Researcher: The binder covers a surface of strands, loops and helix on the target, a HicB-like antitoxin domain-containing protein from Gammaproteobacteria.

The target sequence is MLYPVAIETGDAEYAYSVVFPDLPGCFSAGDTLEEALANAREAVEFYLEDLAEHEQVPPSAGSLSDWQKDEAYQGWAWAVIDIDLEPYLGGAVKKNVTLPKLLLKKIDNLVKQHPAYKDRSHFLQTAAFREIAQVKQQHPKTKDE

The starting minibinder, our first reference, is KKVRPIPINGFSEENKEYHIKVLKYILKRRGADSTNYKYYLEMVIQGYGEEFLKEFEEFLKKQ

Predicted complex (target, then binder):
């Protein structure tokens, strides 16, 4: 998952600050950009571990271009941090599912053409995560139990 | 160095317990003299107000 990060640049007087707009309460700082971003990676890993301990699915990343328009971050620099979410979704289990034959054919063809998808299971996991996040966005009162 | 205020979304009462958990983690892993601990604590104090420091010190005494 590519999470946008907002960066308030530092100088001789002020530290660098890093905020994850999609992860409320996840932030870090440092004396240099490199330190602040290293601390940001530690911060997001801790944040995601805490969500997993409470059986909460990680939020989806929002659009970088949308966040850049937010007035709260006016004048801030922007980057992305790539985080593998799989460790925070729990252990894999095997389950039998029935899918339409044409849909499976399309999935298998996409997996062959796109190295970002390791296999059919990885494609399905990615799609399920996006759909869960979309349902919660459309229905904000949906509980994450 | 100093830390400037960050956007206030993320300093809810629900998040307060989370921030205390992070501070305890950084304190244990990096120590009280680390820049990571000092900056994170300053950011949290700026978010919740000066009374947060007293609250955090009370939590540490219960440990």
């Amino acid at each position: 998952m590519l999470y946008p990060v907002a960066i308030e640049t530092g100088d001789a007087e002020y530290a660098y600050s890093v905020v994850f707009p999609d992860l409320p309460g996840c932030f870090s700082a440092g004396d240099t950009l490199e330190e602040a971003l290293a601390n940001a990676r530690e911060a997001v890993e801790f944040y995601l571990e805490d969500l997993a301990e409470h059986e909460q699915v990680p939020p989806s990343a929002g659009s970088l271009s949308d966040w850049q328009k937010d007035e709260a971050y006016q004048g801030w620099a922007w980057a992305v941090i790539d985080i593998d979410l799989e460790p925070y979704l729990g252990g894999a289990v095997k389950k039998n599912v029935t899918l339409p034959k044409l849909l499976l054919k399309k999935i298998d063809n996409l997996v062959k053409q796109h190295p970002a998808y390791k296999d059919r299971s990885h494609f399905l996991q990615t799609a399920a995560f996006r759909e869960i996040a979309q349902v919660k966005q459309q229905h904000p009162k949906t509980k994450d139990e | 160095k100093k830390v400037r205020p960050i956007p206030i979304n993320g300093f809810s009462e629900e998040n307060k317990e989370y921030h205390i958990k992070v501070l305890k983690y950084i304190l244990k892993r990096r120590g009280a003299d680390s820049t990571n601990y000092k900056y994170y604590l300053e950011m949290v104090i700026q978010g919740y107000g000066e009374e947060f420091l007293k609250e955090f010190e009370e939590f540490l005494k219960k440990q």

Modeller: All structures and outcomes here are computed, and nothing is measured. Each mutant of the binder is compared with the reference, the best design so far.

Researcher: Binder K1 hydrogen-bonds to the backbone of target D11 and D31, R4 forms a salt bridge with target E8, and N15 grazes target P24. Is it true that K1I, R4V and N15T would leave binding unaffected?

Modeller: No, predicted binding drops sharply. I1 and T15 make no lasting contact, and V4 only brushes target S17. The binder's N-terminal loop probably loses its polar anchors.

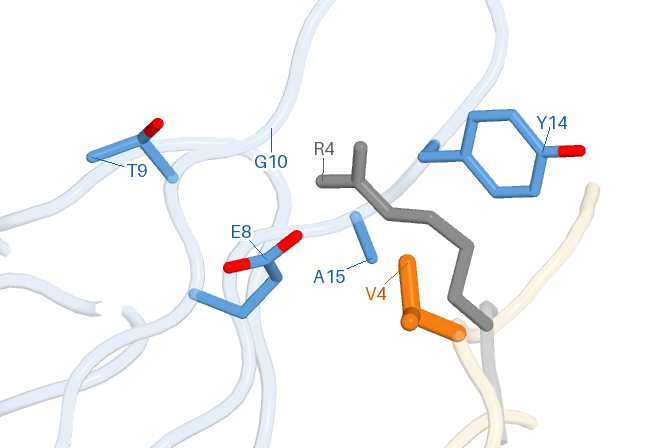
R4V near target E8 and Y14, with the old side chain gray, the new one orange and target residues blue. Throughout, dashed lines are the polar contacts of just the one model drawn; a bond that most other predictions lack is treated as absent in the text.

Researcher: Binder Y18 lies against target F46, Y47 and D50, while R30 pairs with target E42. Keep, cut or indifferent on Y18F with R30H?

Modeller: Indifferent; predicted binding is flat, so the reference stays. F18 retains the packing and H30 hydrogen-bonds to E42, suggesting that the hydroxyl and this salt bridge are dispensable.

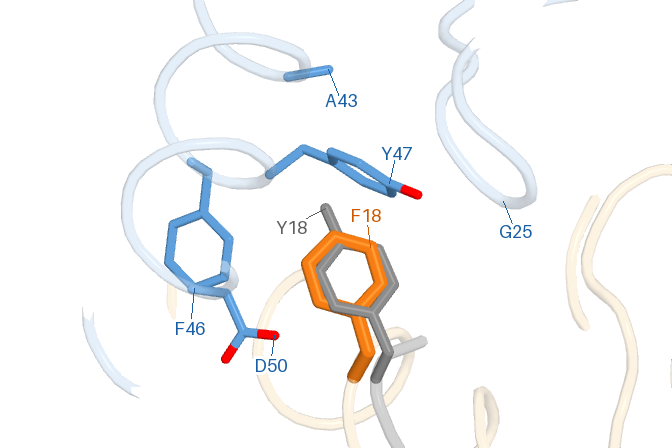
Y18F beside target F46, Y47 and D50.

Researcher: Binder K1 and R4 both also touch target Y14. True or false: K1Y with R4I weakens binding?

Modeller: True, it is predicted to be far weaker. The binder shifts, Y1 loses its hold, and I4 meets target F27 instead. Hydrophobic side chains seem ill suited to the acidic patch.

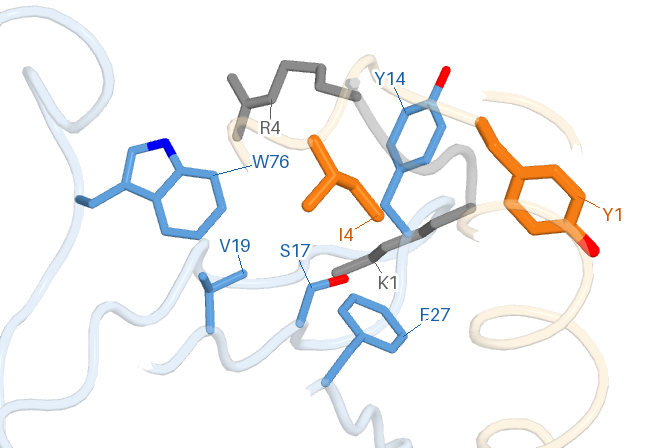
R4I and K1Y near target Y14, V19 and F27, with the old binder laid onto the new pose.

Researcher: Binder R4 pairs with target E8, N9 skims target G25, and Y40 rests on target F27. What happens with R4E, N9T and Y40F?

Modeller: Predicted binding gets weaker. F40 keeps its contact and T9 gains a backbone hydrogen bond to G25, but E4 sits near E8, where like charges probably repel.

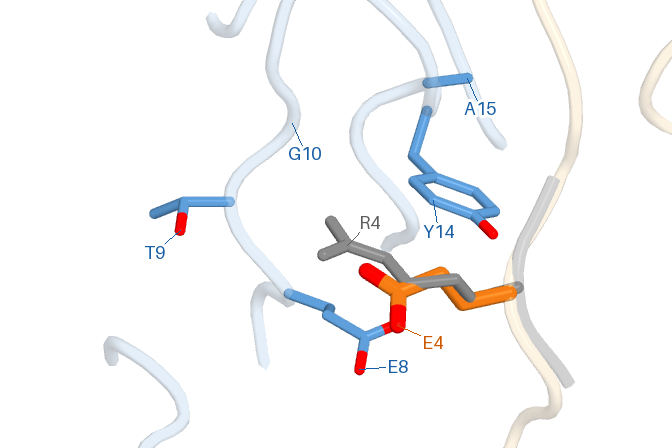
R4E beside target E8 and Y14.

Researcher: Binder R4 also hydrogen-bonds to the backbone of target T9, and H19 touches target G25 and F27. Weaker or stronger with R4Q and H19W?

Modeller: Much weaker, in the model. Q4 keeps that hydrogen bond but lacks the salt bridge. W19 loses F27, as do binder F11 and V44, so its bulk may disturb the packing.

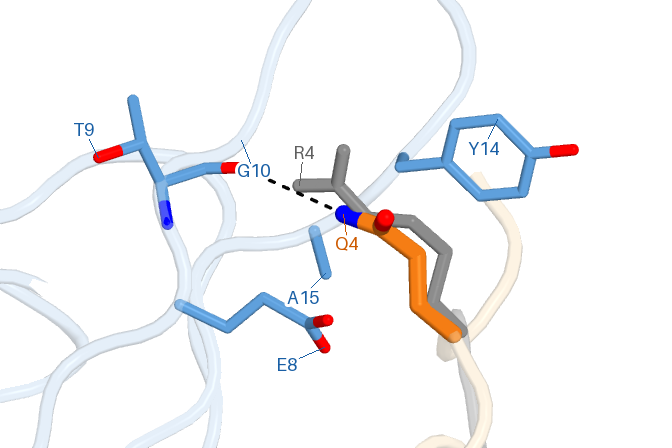
R4Q beside target E8, T9 and Y14.

Researcher: Binder Y25 touches target E42 and F46. Y39 covers target A15, A29 and G30 and hydrogen-bonds to D31. Would Y25L with Y39F leave binding unaffected?

Modeller: Yes, essentially, as predicted; the reference stays. L25 still meets F46, and F39 covers the same patch without the hydrogen bond, suggesting that the ring matters more than its hydroxyl.

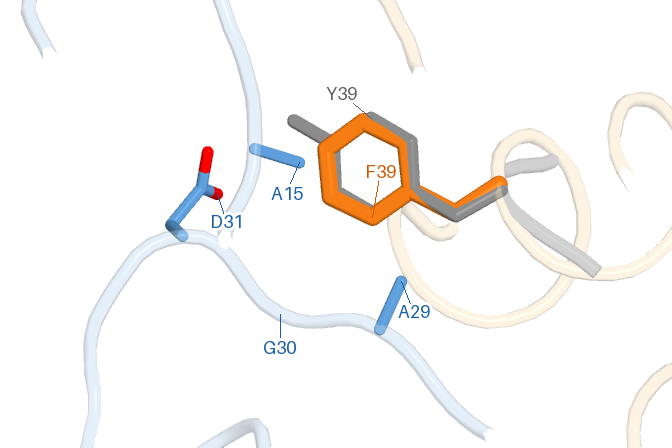
Y39F against target A15, A29, G30 and D31.

Researcher: Binder K2 pairs with target E13, Y18 rests on target F46 and Y47, and Y39 on target A29 and G30. Your call on K2E, Y18H and Y39E?

Modeller: Cut; predicted binding is far worse. The model cannot place this mutant reliably, so there are no contacts to interpret and no single mutation to blame.

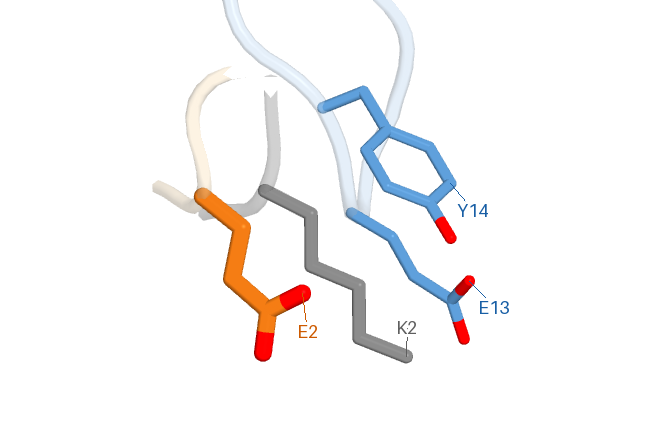
K2E with target E13 and Y14.

Researcher: Binder K2 makes backbone hydrogen bonds with target E13 and A15. Y18 and K21 touch target F46, and K21 pairs with target D50 and E53. True or false: K2Y, Y18K and K21P weaken binding?

Modeller: True, the predicted loss is large. Y2 keeps the backbone bonds, but K18 only grazes target Y47, and P21 forms no salt bridges. Proline may also distort the binder's first helix.

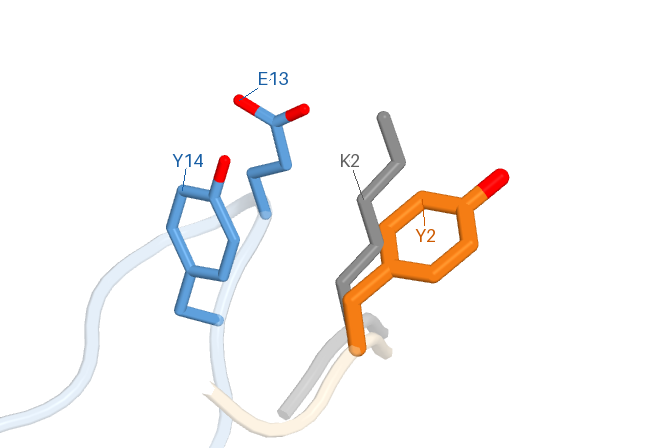
K2Y beside target E13 and Y14.

Researcher: Binder I6 sits against target V19 and F27, and V44 against F27. What happens with I6L and V44T?

Modeller: Predicted binding improves, and this mutant becomes the reference. L6 keeps both partners, T44 only skims F27, and binder R4 gains a hydrogen bond to the backbone of target A15. Leucine may seat the loop better, though the mutations come together.

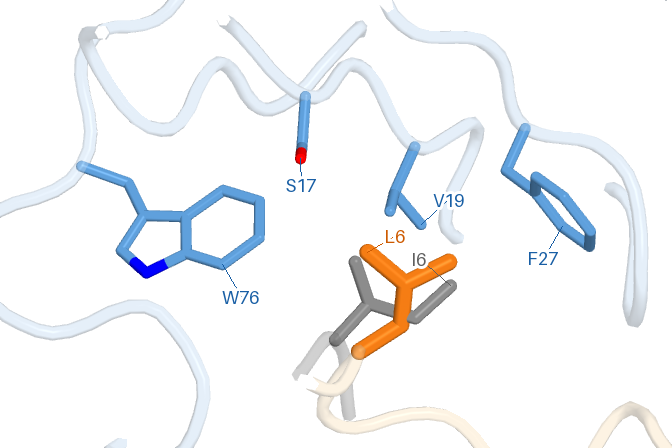
I6L beside target V19 and F27.

Researcher: Binder K21 pairs with target D50 and E53, V22 touches target F46, and M43 touches target F27 and A29. Weaker or stronger with K21R, V22A and M43H?

Modeller: Stronger, by prediction, so all three enter the reference. R21 retains the D50 salt bridge, A22 still meets F46, and H43 stays against F27 while hydrogen-bonding to target S17. That new bond may help, but its contribution isn't isolated.

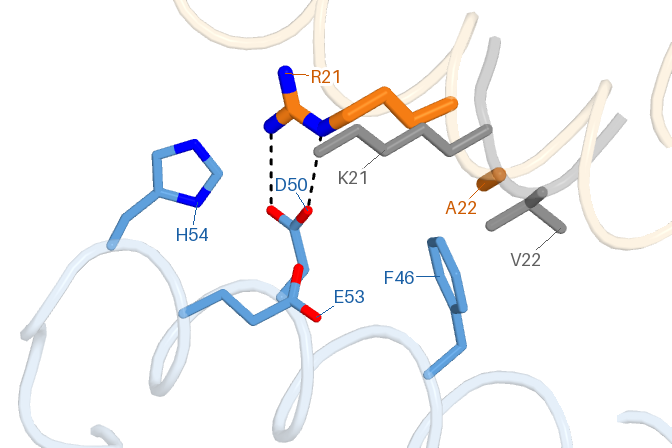
K21R and V22A near target F46, D50 and E53.

Researcher: Binder L6 contacts target V19 and F27, and Y39 spans target A15 and A29 through D31. Would L6Y with Y39M leave binding unaffected?

Modeller: No, predicted binding falls steeply. Y6 trades F27 for target W76, which binder P7 loses, and M39 no longer reaches D31. The larger residue at 6 may displace the loop.

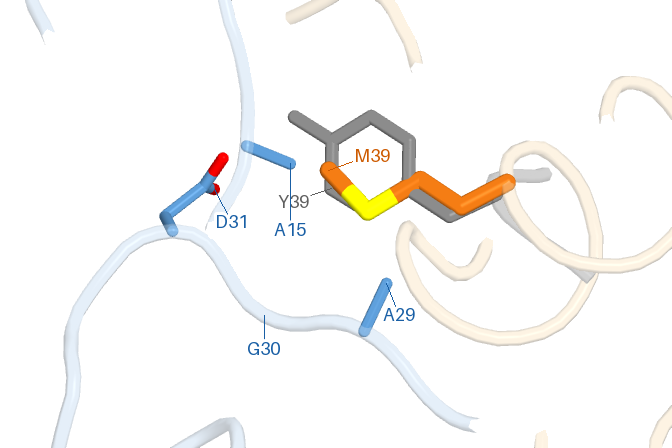
Y39M near target A15, A29, G30 and D31.

Researcher: Binder R4 pairs with target E8, Y18 leans on target F46, and Y39 covers target G30 and D31. Keep, cut or indifferent on R4S, Y18I and Y39I?

Modeller: Cut; modelled binding worsens greatly. S4 offers E8 only a hydrogen bond, I18 loses F46, and I39 loses G30 and D31. Branched side chains probably cover these surfaces less well than flat rings.

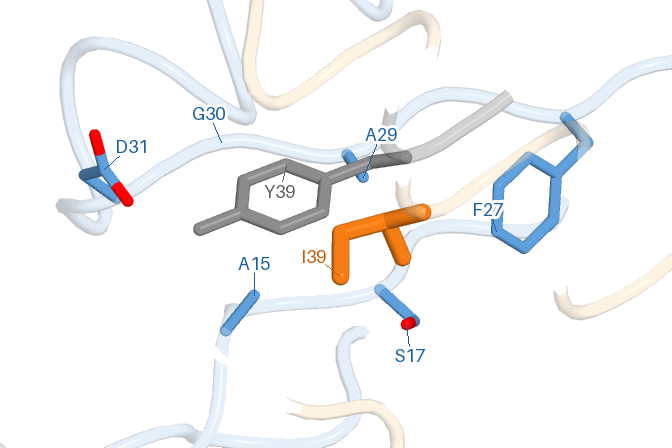
Y39I near target A15, A29, G30 and D31.

Researcher: Binder I45 and F56 have no lasting target contact. True or false: I45V with F56Y weakens binding?

Modeller: False; predicted binding barely shifts, and the reference stays. Neither new residue engages the target, which probably explains it.

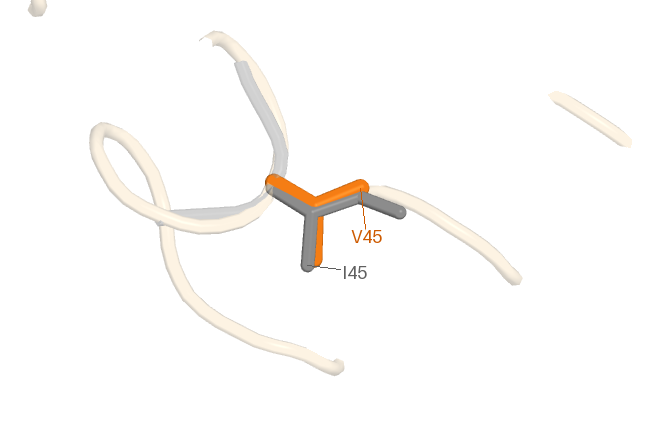
I45V, with no target residue close enough to draw.

Researcher: Binder L6 rests on target V19 and F27, and R21 pairs with target D50. What happens with L6V and R21Y?

Modeller: Predicted binding gets much weaker. V6 keeps its partners and adds target W76, but Y21 loses the salt bridge and only brushes target F46. Binder R4 also leaves target E8 for D11, so either mutation could be responsible.

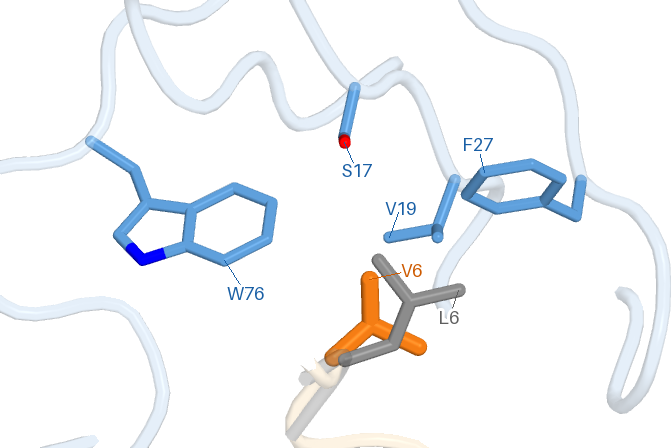
L6V near target V19, F27 and W76.

Researcher: Binder K1 hydrogen-bonds to the backbone of target D11 and D31, and H19 to that of target G25. Weaker or stronger with K1R and H19T?

Modeller: Weaker, as modelled. R1 swaps its D31 backbone bond for a salt bridge, while T19 loses contact. Threonine may be too short to reach G25.

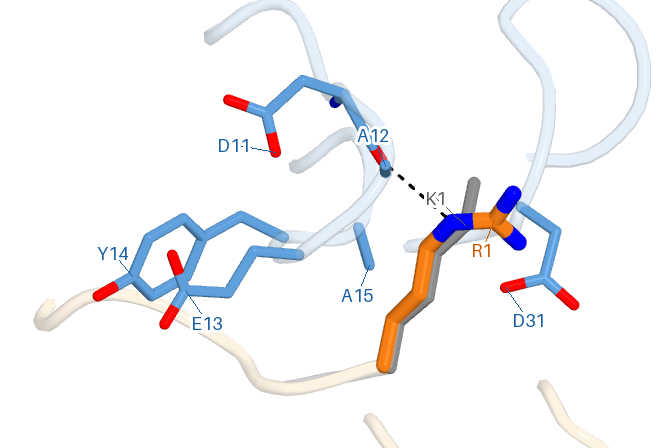
K1R near target D11, Y14 and D31.

Researcher: Binder N9 has no lasting contact, and T44 touches target F27. Would N9D with T44V leave binding unaffected?

Modeller: Yes, predicted binding is essentially unchanged; the reference stays. D9 remains unengaged and V44 meets F27. Since restoring valine seems harmless, I6L probably drove the earlier gain.

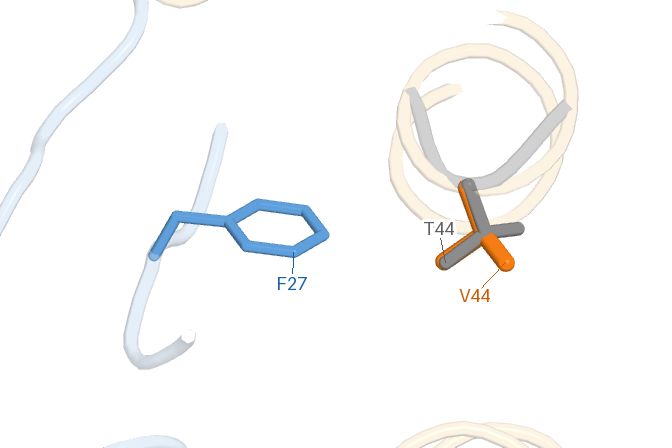
T44V beside target F27.

Researcher: Binder K2 has its salt bridge to target E13, and Y40 rests on target F27. Your call on K2E with Y40F?

Modeller: Indifferent; computed binding is flat, so neither is carried forward. E2 loses the salt bridge but keeps its backbone bonds, and F40 keeps F27. Position 2 seems to work through its backbone, which points to Y18H or Y39E for the earlier loss involving K2E.

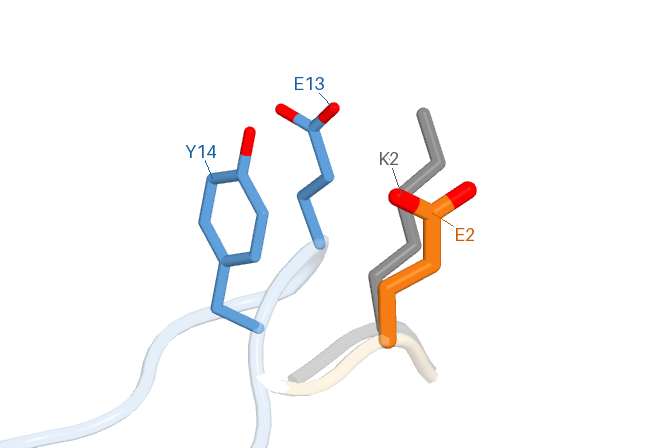
K2E beside target E13 and Y14.

Researcher: Binder R4 engages target E8, T9 and Y14, and A22 touches target F46. True or false: R4H with A22D weakens binding?

Modeller: True, it is predicted to be weaker. H4 still touches E8 and Y14, but loses the salt bridge and the T9 hydrogen bond. D22 puts a charge against F46, which is probably unfavorable too.

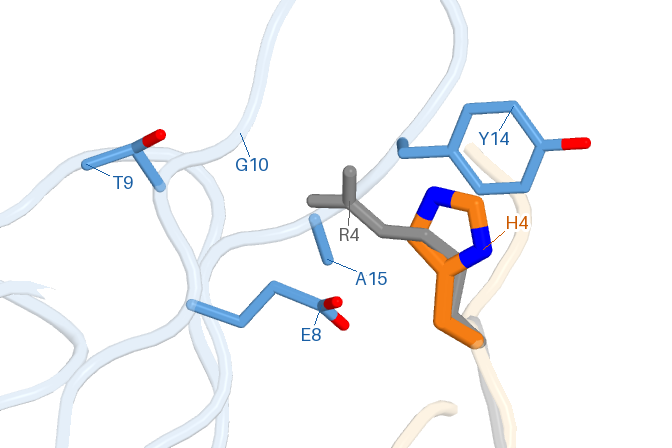
R4H beside target E8, T9 and Y14.

Researcher: Which design comes out best?

Modeller: The one carrying I6L, K21R, V22A, M43H and V44T. It is predicted to bind far better than the start, with a confidently modelled interface.

Its sequence is KKVRPLPINGFSEENKEYHIRALKYILKRRGADSTNYKYYLEHTIQGYGEEFLKEFEEFLKKQ

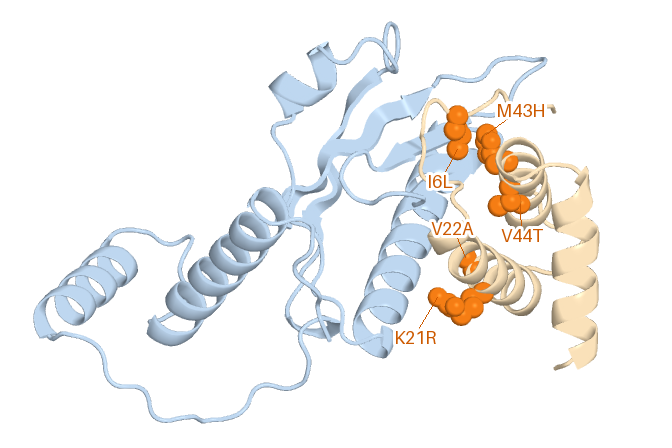
The final complex, with the target pale blue, the binder pale orange and side chains that differ from the start as orange spheres.

Researcher: What does this target want from a binder?

Modeller: In the binder's N-terminal loop, the predictions favor K1 near target D11 and D31, backbone pairing at position 2, R4 against target E8, and leucine at 6 against target V19 and F27. In the helices, they favor tyrosine or phenylalanine at 18 and 39, H19 beside target G25, a positive residue at 21 for target D50, a small nonpolar one at 22 against target F46, and H43 near target S17.

They disfavor replacing R4, losing the six-membered rings at 18 or 39, bulk at 6 or 19, proline at 21 and acid at 22. Because the mutations come in groups, each of these preferences is an inference.